# Mutations at the interface between an antibody Fv and an ArsR family regulator

The binder covered a highly charged surface of an ArsR family transcriptional regulator from a TACK group archaeon. This surface comprised the end of one helix, the loop after it, the start of the next helix and a neighbouring stretch of strand and turn. All structures and changes in binding described here came from computer prediction, and none was tested in the laboratory.

Target sequence: MSGDAVGETKVKILKALADPTRLQILEHLKDGERCVCELIPAVGKAQSTTSKHLDILYDAGIVDRRVEGRRTLYRVKNPKVFEVLKLIESIALEELMRVARALEEMKKLTEQATTS

Starting Fv, with its heavy chain (HC) and light chain (LC): VH: EVQLQESGPSLVKPSQTLSLTCSVTGDSINVGYVSWIRKFPGNKLEYMGYIPSGGSAVYHPSLKSRISITRDTSKNQYYLQLNSVTTEDTATYYCARRKLKYWGQGTSVTVSS VL: DIVLTQSPATLSVTPGDSVSLSCRASQSVDDALHWYQQKSHESPRLLIKYVDSLLSGIPSRFSGSGSGTDFTLSINSVETEDFGMYFCQQSIQQIYTFGGGTKLEIK

Predicted complex (target, then binder):
């Protein structure tokens, strides 16, 4: 296996995760597999749009699917994806807290200038 | 074997807060949901809400003003708080996982003066 | 909320009878309909997921059918261990709802 294949796969995974609807789909799959019938209303998109997002996740190796009767069931293939998303959330929270503190310090300085 | 067990007081007075614990054994709970369900006298079941391992809890609309579902992953425990209880909150309370495949034994809670 | 209406409320039968329990949804739940059994002093037990998929260890005398709004749980030749409460449950919404239950009791 060449190093190019791993790099390409890594980029494909990252691109597949970089969408709010696909993150929402993954959230609904945390408790186990779900049928497409459950995922469409959960994300509030048209069936064709939801299927397109599921195909992107499937093609990136993030989810698996199986047919059971007339229904298609999806599941997370490797639950490590949730650990990655948790770390990204932590980074996002730290940045938001830094901005919030910076804004609060600006507010204090403005209040001091108006009361002196 | 994944097992769930509910614990907490069996008697709570009206207007107080009901606090219950769900202890999970036999698996590390880093992924998935815990759901809380209650069964009223008369055999009616109500899905109260759930919390994913890495996200915000989702609640039944009728309860969202007074319910809180939280977790502590270091203890493999999940918590239910229900504020301002009335006698209508008398029920058997269950926690469940994996789309309600695994259930605890249930804990009976009576709300009475 | 999606209301699931189960009928009849009570079914009195003799062991060996075949029975059908009804669950009707107030709006379509597609195939996201599941069946539970709860015997006295026990927690609910998932029997059937997605209308007709029996869980491992569930006797083959149990079967499910239906789609959309009308669903049936069938028990072919009831055994004494089958008496208890039966509930349907929808998972099409994030907040699940259960039917009111059917009590299967000995005649």
């Amino acid at each position: 296996m060449s190093g190019d294949a791993v790099g390409e796969t890594k980029v494909k995974i990252l691109k597949a995760l970089a969408d709010p609807t696909r993150l929402q789909i993954l959230e609904h799959l945390k408790d186990g597999e779900r049928c497409v019938c459950e995922l469409i209303p959960a994300v509030g998109k048209a069936q064709s749009t939801t299927s397109k997002h599921l195909d992107i996740l499937y093609d990136a190796g993030i989810v698996d699917r199986r047919v059971e009767g007339r229904r298609t069931l999806y599941r997370v293939k490797n639950p490590k994806v949730f650990e990655v998303l948790k770390l990204i959330e932590s980074i996002a929270l730290e940045e938001l807290m830094r901005v919030a503190r910076a804004l609060e310090e600006m507010k204090k300085l403005t209040e001091q200038a108006t009361t002196s | 074997e994944v097992q769930l067990q509910e614990s907490g007081p069996s008697l709570v007075k009206p207007s107080q807060t009901l606090s219950l614990t769900c202890s999970v054994t036999g698996d590390s709970i880093n992924v998935g949901y815990v759901s809380w369900i209650r069964k009223f006298p008369g055999n009616k079941l109500e899905y109260m809400g759930y919390i994913p391992s890495g996200g915000s809890a989702v609640y039944h609309p009728s309860l969202k003003s007074r319910i809180s579902i939280t977790r502590d992953t270091s203890k493999n425990q999940y918590y239910l708080q229900l504020n301002s209880v009335t006698t209508e909150d008398t029920a058997t309370y269950y926690c469940a996982r994996r789309k309600l495949k695994y259930w605890g034994q249930g804990t009976s809670v009576t709300v009475s003066s | 909320d999606i209301v699931l209406t189960q009928s009849p409320a009570t079914l009195s039968v003799t062991p060996g009878d075949s029975v059908s329990l009804s669950c009707r949804a107030s709006q379509s739940v597609d195939d996201a309909l599941h069946w539970y059994q709860q015997k006295s002093h026990e927690s609910p037990r998932l029997l059937i997921k997605y209308v007709d998929s029996l869980l491992s260890g569930i006797p083959s005398r149990f079967s499910g059918s239906g789609s959309g709004t009308d669903f049936t749980l069938s028990i072919n030749s009831v055994e004494t261990e089958d008496f208890g409460m039966y509930f349907c449950q929808q998972s099409i919404q994030q907040i699940y709802t259960f039917g009111g239950g059917t009590k299967l009791e000995i005649k």

Residues are numbered sequentially along each chain, not by an antibody scheme. Each variant was built on the best design so far, called the parent, and compared with it.

## The LC contacts and the central loop

LC D31E + LC Y50V sharply decreased predicted affinity. In the parent, LC Asp31 of CDR-L1 formed salt bridges with target Arg70 and Arg71. LC Tyr50 of CDR-L2 lay against target Cys35, Glu38, Arg71 and Leu73, hydrogen-bonding to Glu38 and, through its backbone, to Arg71. The variant gave no reliable bound structure. Glutamate preserves the charge, whereas valine lacks both ring and hydroxyl, making Y50V the likelier cause.

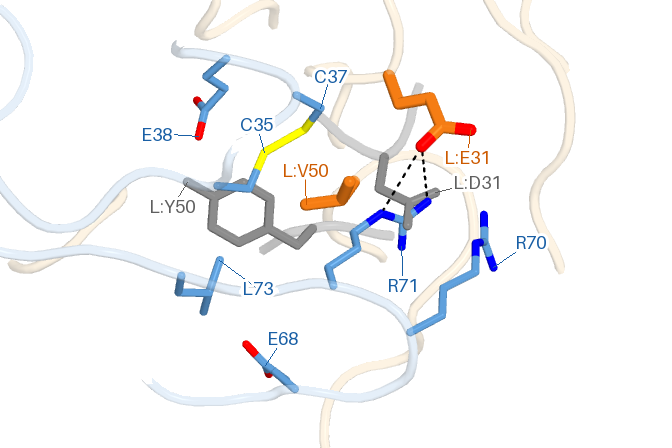
LC Y50V and LC D31E are shown with target Cys35, Glu38, Arg70, Arg71 and Leu73, with old side chains in gray, new ones in orange and target residues in blue. Throughout, dashed lines are the polar contacts of just the one model drawn; the text goes by what most predictions agree on, which may be fewer bonds.

With HC V58I + HC K99Q, predicted affinity increased, and this variant became the parent. HC Lys99 of CDR-H3 had formed a salt bridge with target Glu38 but also sat near the positive charge of target Arg34. Glutamine kept the contacts with target Asp31 and Arg34 and added hydrogen bonds to the backbone of target Gly32 and Glu33. Relief of repulsion and the new bonds plausibly outweighed the loss of that salt bridge and of another between LC Lys49 and target Glu33. HC position 58, in CDR-H2, made no lasting contact in either form, although an indirect contribution remained possible.

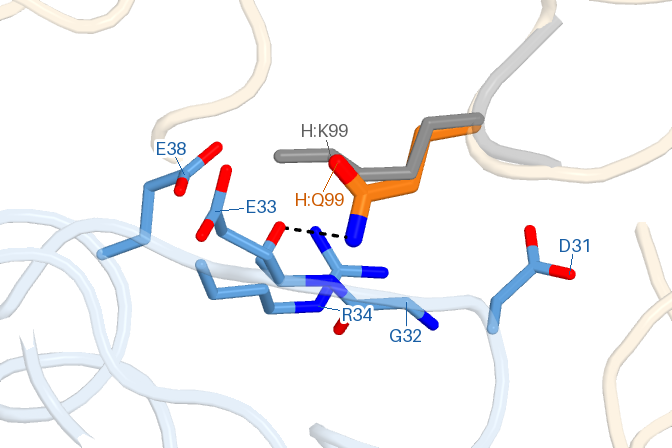
HC K99Q is shown with target Asp31, Gly32, Glu33, Arg34 and Glu38.

A large decrease in predicted affinity followed LC A32W + LC D52E. LC Ala32 had rested against target Glu38, and LC Asp52 had paired with target Arg71. No dependable complex emerged. Tryptophan may have been too bulky for a space occupied by a methyl group, but the longer acid was not tested separately.

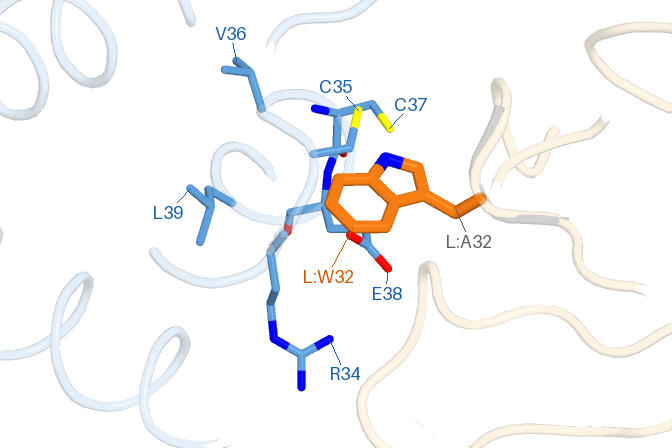
LC A32W is shown with target residues Arg34 to Leu39, with the variant superimposed on the parent's pose.

## CDR-H1 and the flanking LC positions

HC G32A + HC Y33H + LC Y50G also decreased predicted affinity steeply. HC Gly32 had made a main-chain hydrogen bond with target Lys30, while HC Tyr33 bonded to the backbone of target Glu27 and leaned on Lys30 and Asp31. The variant could not be placed with confidence. Glycine at LC position 50 removed a broadly engaged ring, so both sides of the interface may have been disturbed at once.

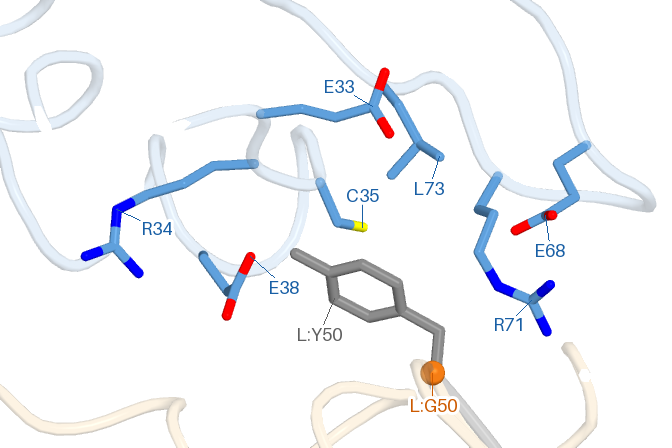
LC Y50G is shown with target Cys35, Glu38, Arg71 and Leu73, with the variant overlaid on the parent's pose.

For HC G32W + HC S53W + LC Y50K, the decrease in predicted affinity was again large. HC Ser53 had only grazed target Lys30, and the variant put bulky rings there and at the glycine that bonded to the same lysine. At LC position 50, lysine could in principle pair with target Glu38, but it would also bring positive charge near target Arg71. Without a trustworthy bound structure, these explanations remained conjectural.

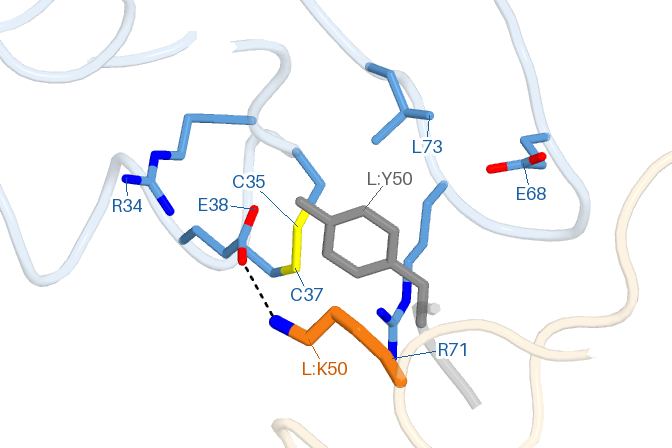
LC Y50K is shown with target Arg34, Cys35, Glu38, Arg71 and Leu73.

HC G32D + LC D31E + LC S91N left predicted affinity far below that of the parent. The mutations affected the main-chain link to target Lys30, the salt bridges to target Arg70 and Arg71, and a hydrogen bond from LC Ser91 of CDR-L3 to target Glu38. No convincing binding arrangement was found. Each replacement was larger than the original, so crowding was a possible cause.

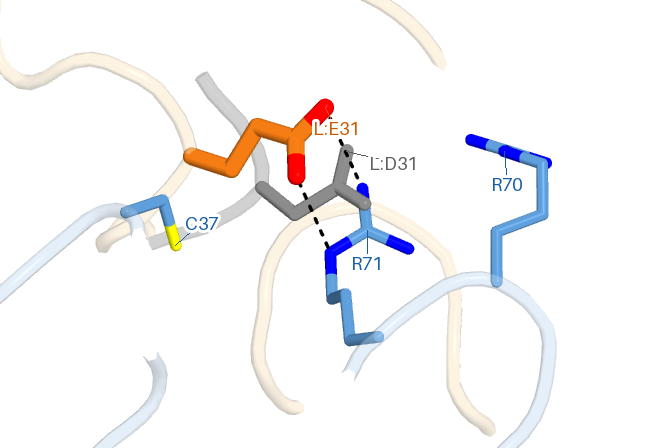
LC D31E is shown with target Cys37, Arg70 and Arg71.

Predicted affinity decreased with HC Y33A + HC G54D. Alanine scarcely reached target Asp31 and lost the tyrosine's bond to target Glu27. HC Asp54 only brushed Glu27, an acid like itself. Nearby, HC Val31 left target Phe82, HC Gln99 lost a backbone bond to target Asp31, and HC Arg98 came to lie against Asp31, close to the like-charged target Arg34. These shifts suggested that the aromatic ring had helped to seat the HC loops.

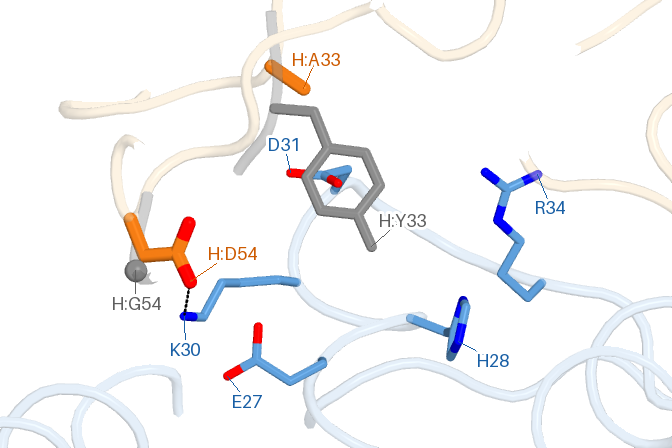
HC Y33A and HC G54D are shown with target Glu27, His28, Lys30, Asp31 and Arg34.

## Around the target's Pro41 and arginine pair

LC D30K + LC Y50P + LC I92S produced a large decrease in predicted affinity. Proline retained only the tyrosine's packing against target Arg71. LC Lys30 and Ser92 made glancing contacts where their predecessors had rested on target Cys37 and Pro41, respectively. HC Tyr33 also lost its hydrogen bonds, and LC Ala32 parted from target Glu38. New contacts, including a salt bridge from LC Lys49 to Glu38, apparently did not compensate.

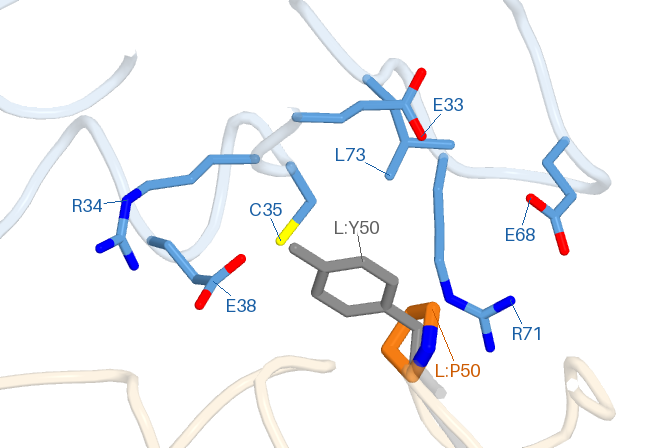
LC Y50P is shown with target Cys35, Glu38, Arg71 and Leu73.

HC G54R + LC D31E left predicted affinity essentially unchanged, and the parent was retained. Where glycine had made little contact, arginine reached target Lys86 and formed a salt bridge with target Glu89. LC Glu31 kept the salt bridge to target Arg71 but lost that to Arg70. A gain and a loss may have cancelled, or both may have been minor. Either way, D31E did not by itself appear to prevent a complex from forming.

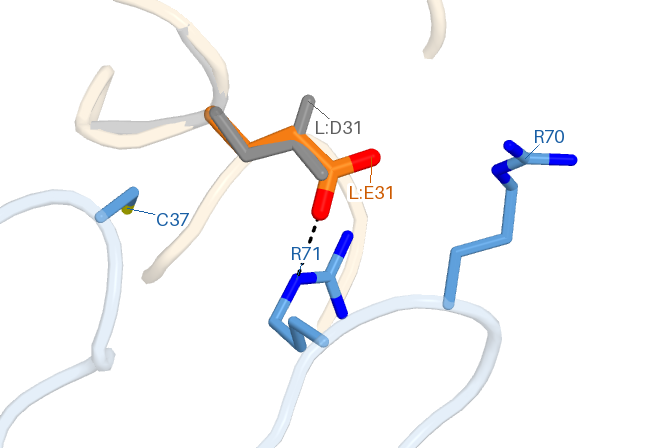
LC D31E is shown beside target Cys37, Arg70 and Arg71.

The pair HC G32Q + LC D52S decreased predicted affinity. Glutamine lost the glycine's main-chain bond to target Lys30, and the adjacent HC Val31 and Tyr33 each gave up a contact. Serine reduced the salt bridge with target Arg71 to a faint touch. Either loss could have accounted for the result, despite a new hydrogen bond from LC Ser67 to target Arg70.

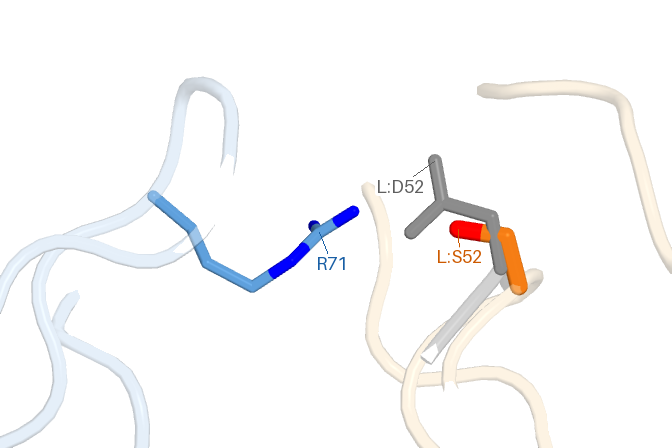
LC D52S is shown with target Arg71.

HC V31H + LC D31N + LC I92L likewise brought a decrease in predicted affinity. Histidine exchanged packing on target Phe82 for contacts with target Pro79 and Glu83, including a hydrogen bond to the latter. Leucine covered target Pro41 as isoleucine had. The clearest loss was at LC position 31, where neutral asparagine formed no salt bridges, suggesting that the target's arginines favored a negative charge.

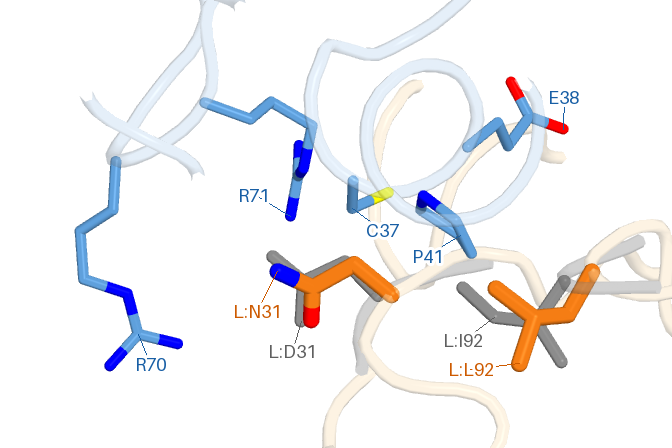
LC D31N and LC I92L are shown with target Cys37, Pro41, Arg70 and Arg71.

## Aromatic positions and the interface rim

The combination HC Y33W + LC D30Q + LC I92F increased predicted affinity and was adopted as the parent. Tryptophan preserved the hydrogen bonds to target Glu27 and Asp31, while its packing shifted from target Lys30 to His28 and Arg34. LC Gln30 stayed on target Cys37, LC Phe92 stayed on target Pro41, and the backbone of LC Gly66 gained a bond to target Arg70. Broad rings can stack well against arginine and proline, which may explain the gain, but no mutation was isolated.

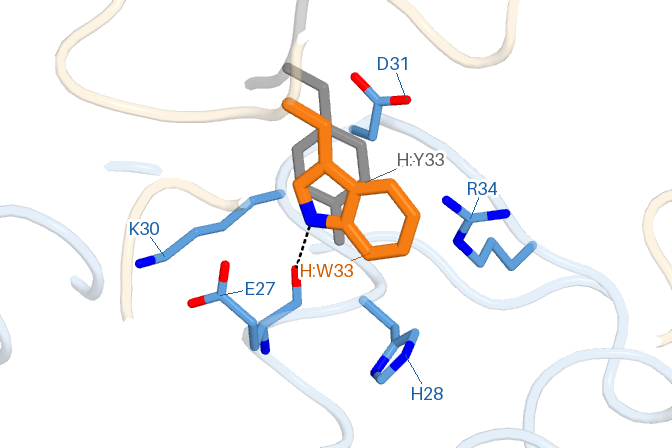
HC Y33W is shown with target Glu27, His28, Lys30, Asp31 and Arg34.

LC D31Q + LC Y96W decreased predicted affinity. Glutamine offered only a hydrogen bond to target Arg71 in place of the salt bridges, and LC Gly66 lost its bond to target Arg70. In CDR-L3, tryptophan lay against target Arg34 without the tyrosine's hydrogen bond. Both mutations thus weakened polar interactions with arginines, a likely reason for the decline.

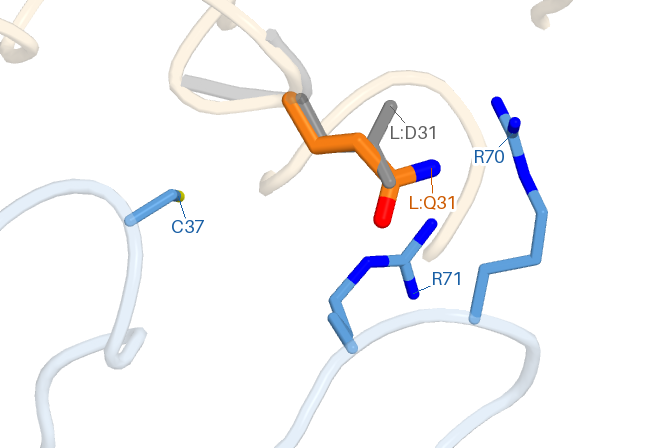
LC D31Q is shown with target Cys37, Arg70 and Arg71.

An increase in predicted affinity came with HC V31E + HC V34Q, which was carried forward. HC Val31 had touched target Lys30 and Phe82, yet neither new CDR-H1 residue made a persistent contact. Target Lys30 switched its hydrogen bond from HC Ser53 to the backbone of HC Gly54. The contacts did not clearly explain the improvement.

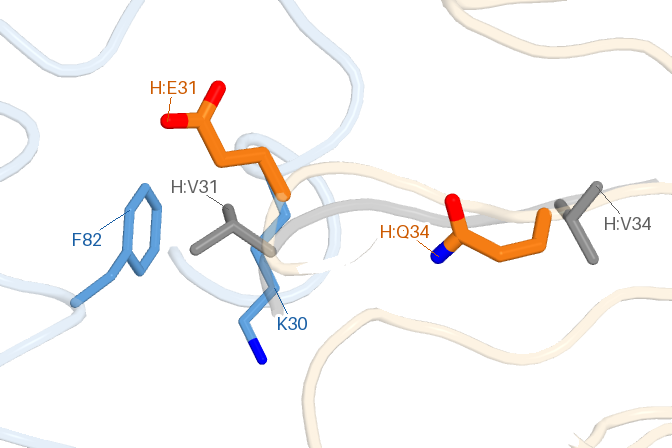
HC V31E and HC V34Q are shown with target Lys30 and Phe82.

With LC Y50W + LC S53I, predicted affinity decreased. Tryptophan kept the bonds to target Glu38 and Arg71 and spread onto target Glu33 and Arg34, but lost the parent tyrosine's bond to the backbone of target Cys35. Isoleucine replaced a hydrogen bond to target Glu68 with nonpolar contact against Glu68 and Arg71. The extra packing apparently did not repay the lost polar interactions.

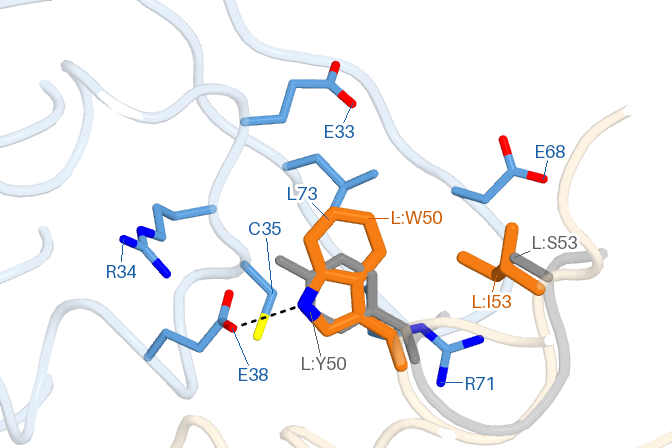
LC Y50W and LC S53I are shown with target Glu33, Arg34, Cys35, Glu38, Glu68, Arg71 and Leu73.

## The resulting interface

The best design carried HC V31E + Y33W + V34Q + V58I + K99Q and LC D30Q + I92F. Its interface was modelled with confidence, and its predicted affinity was far higher than that of the starting Fv.

Final sequence: VH: EVQLQESGPSLVKPSQTLSLTCSVTGDSINEGWQSWIRKFPGNKLEYMGYIPSGGSAIYHPSLKSRISITRDTSKNQYYLQLNSVTTEDTATYYCARRQLKYWGQGTSVTVSS VL: DIVLTQSPATLSVTPGDSVSLSCRASQSVQDALHWYQQKSHESPRLLIKYVDSLLSGIPSRFSGSGSGTDFTLSINSVETEDFGMYFCQQSFQQIYTFGGGTKLEIK

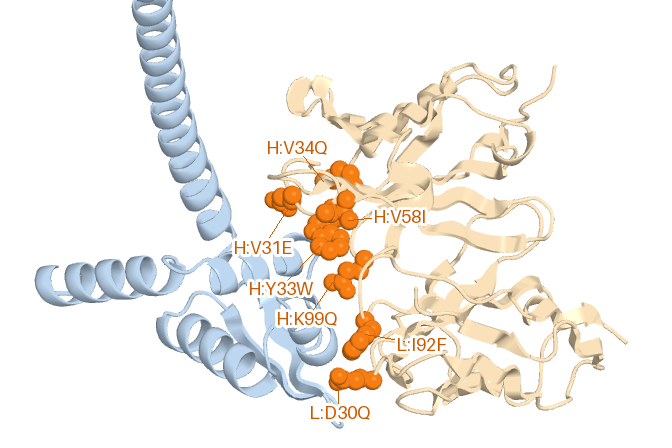
The final complex is shown with the target in pale blue, the binder in pale orange and the side chains that differ from the start as orange spheres.

Because mutations were always combined, preferences at single positions remained inferences. On the LC, the predictions favored tyrosine at position 50, between target Cys35, Glu38, Arg71 and Leu73, and acids at positions 31 and 52, facing the Arg70–Arg71 pair. The best design also kept small Ala32 and Ser91 beside target Glu38, hydroxyls at positions 53 and 96 for target Glu68 and Arg34, and a hydrophobic residue at position 92 over target Pro41.

On the HC, the predictions favored glycine at position 32 against target Lys30, a large hydrogen-bonding aromatic at position 33, and neutral glutamine at position 99 along the target's Asp31–Arg34 backbone. They argued against replacing LC Tyr50, neutralizing the LC acids that face the arginines, adding a side chain at HC Gly32, or placing a positive charge at HC position 99 beside target Arg34.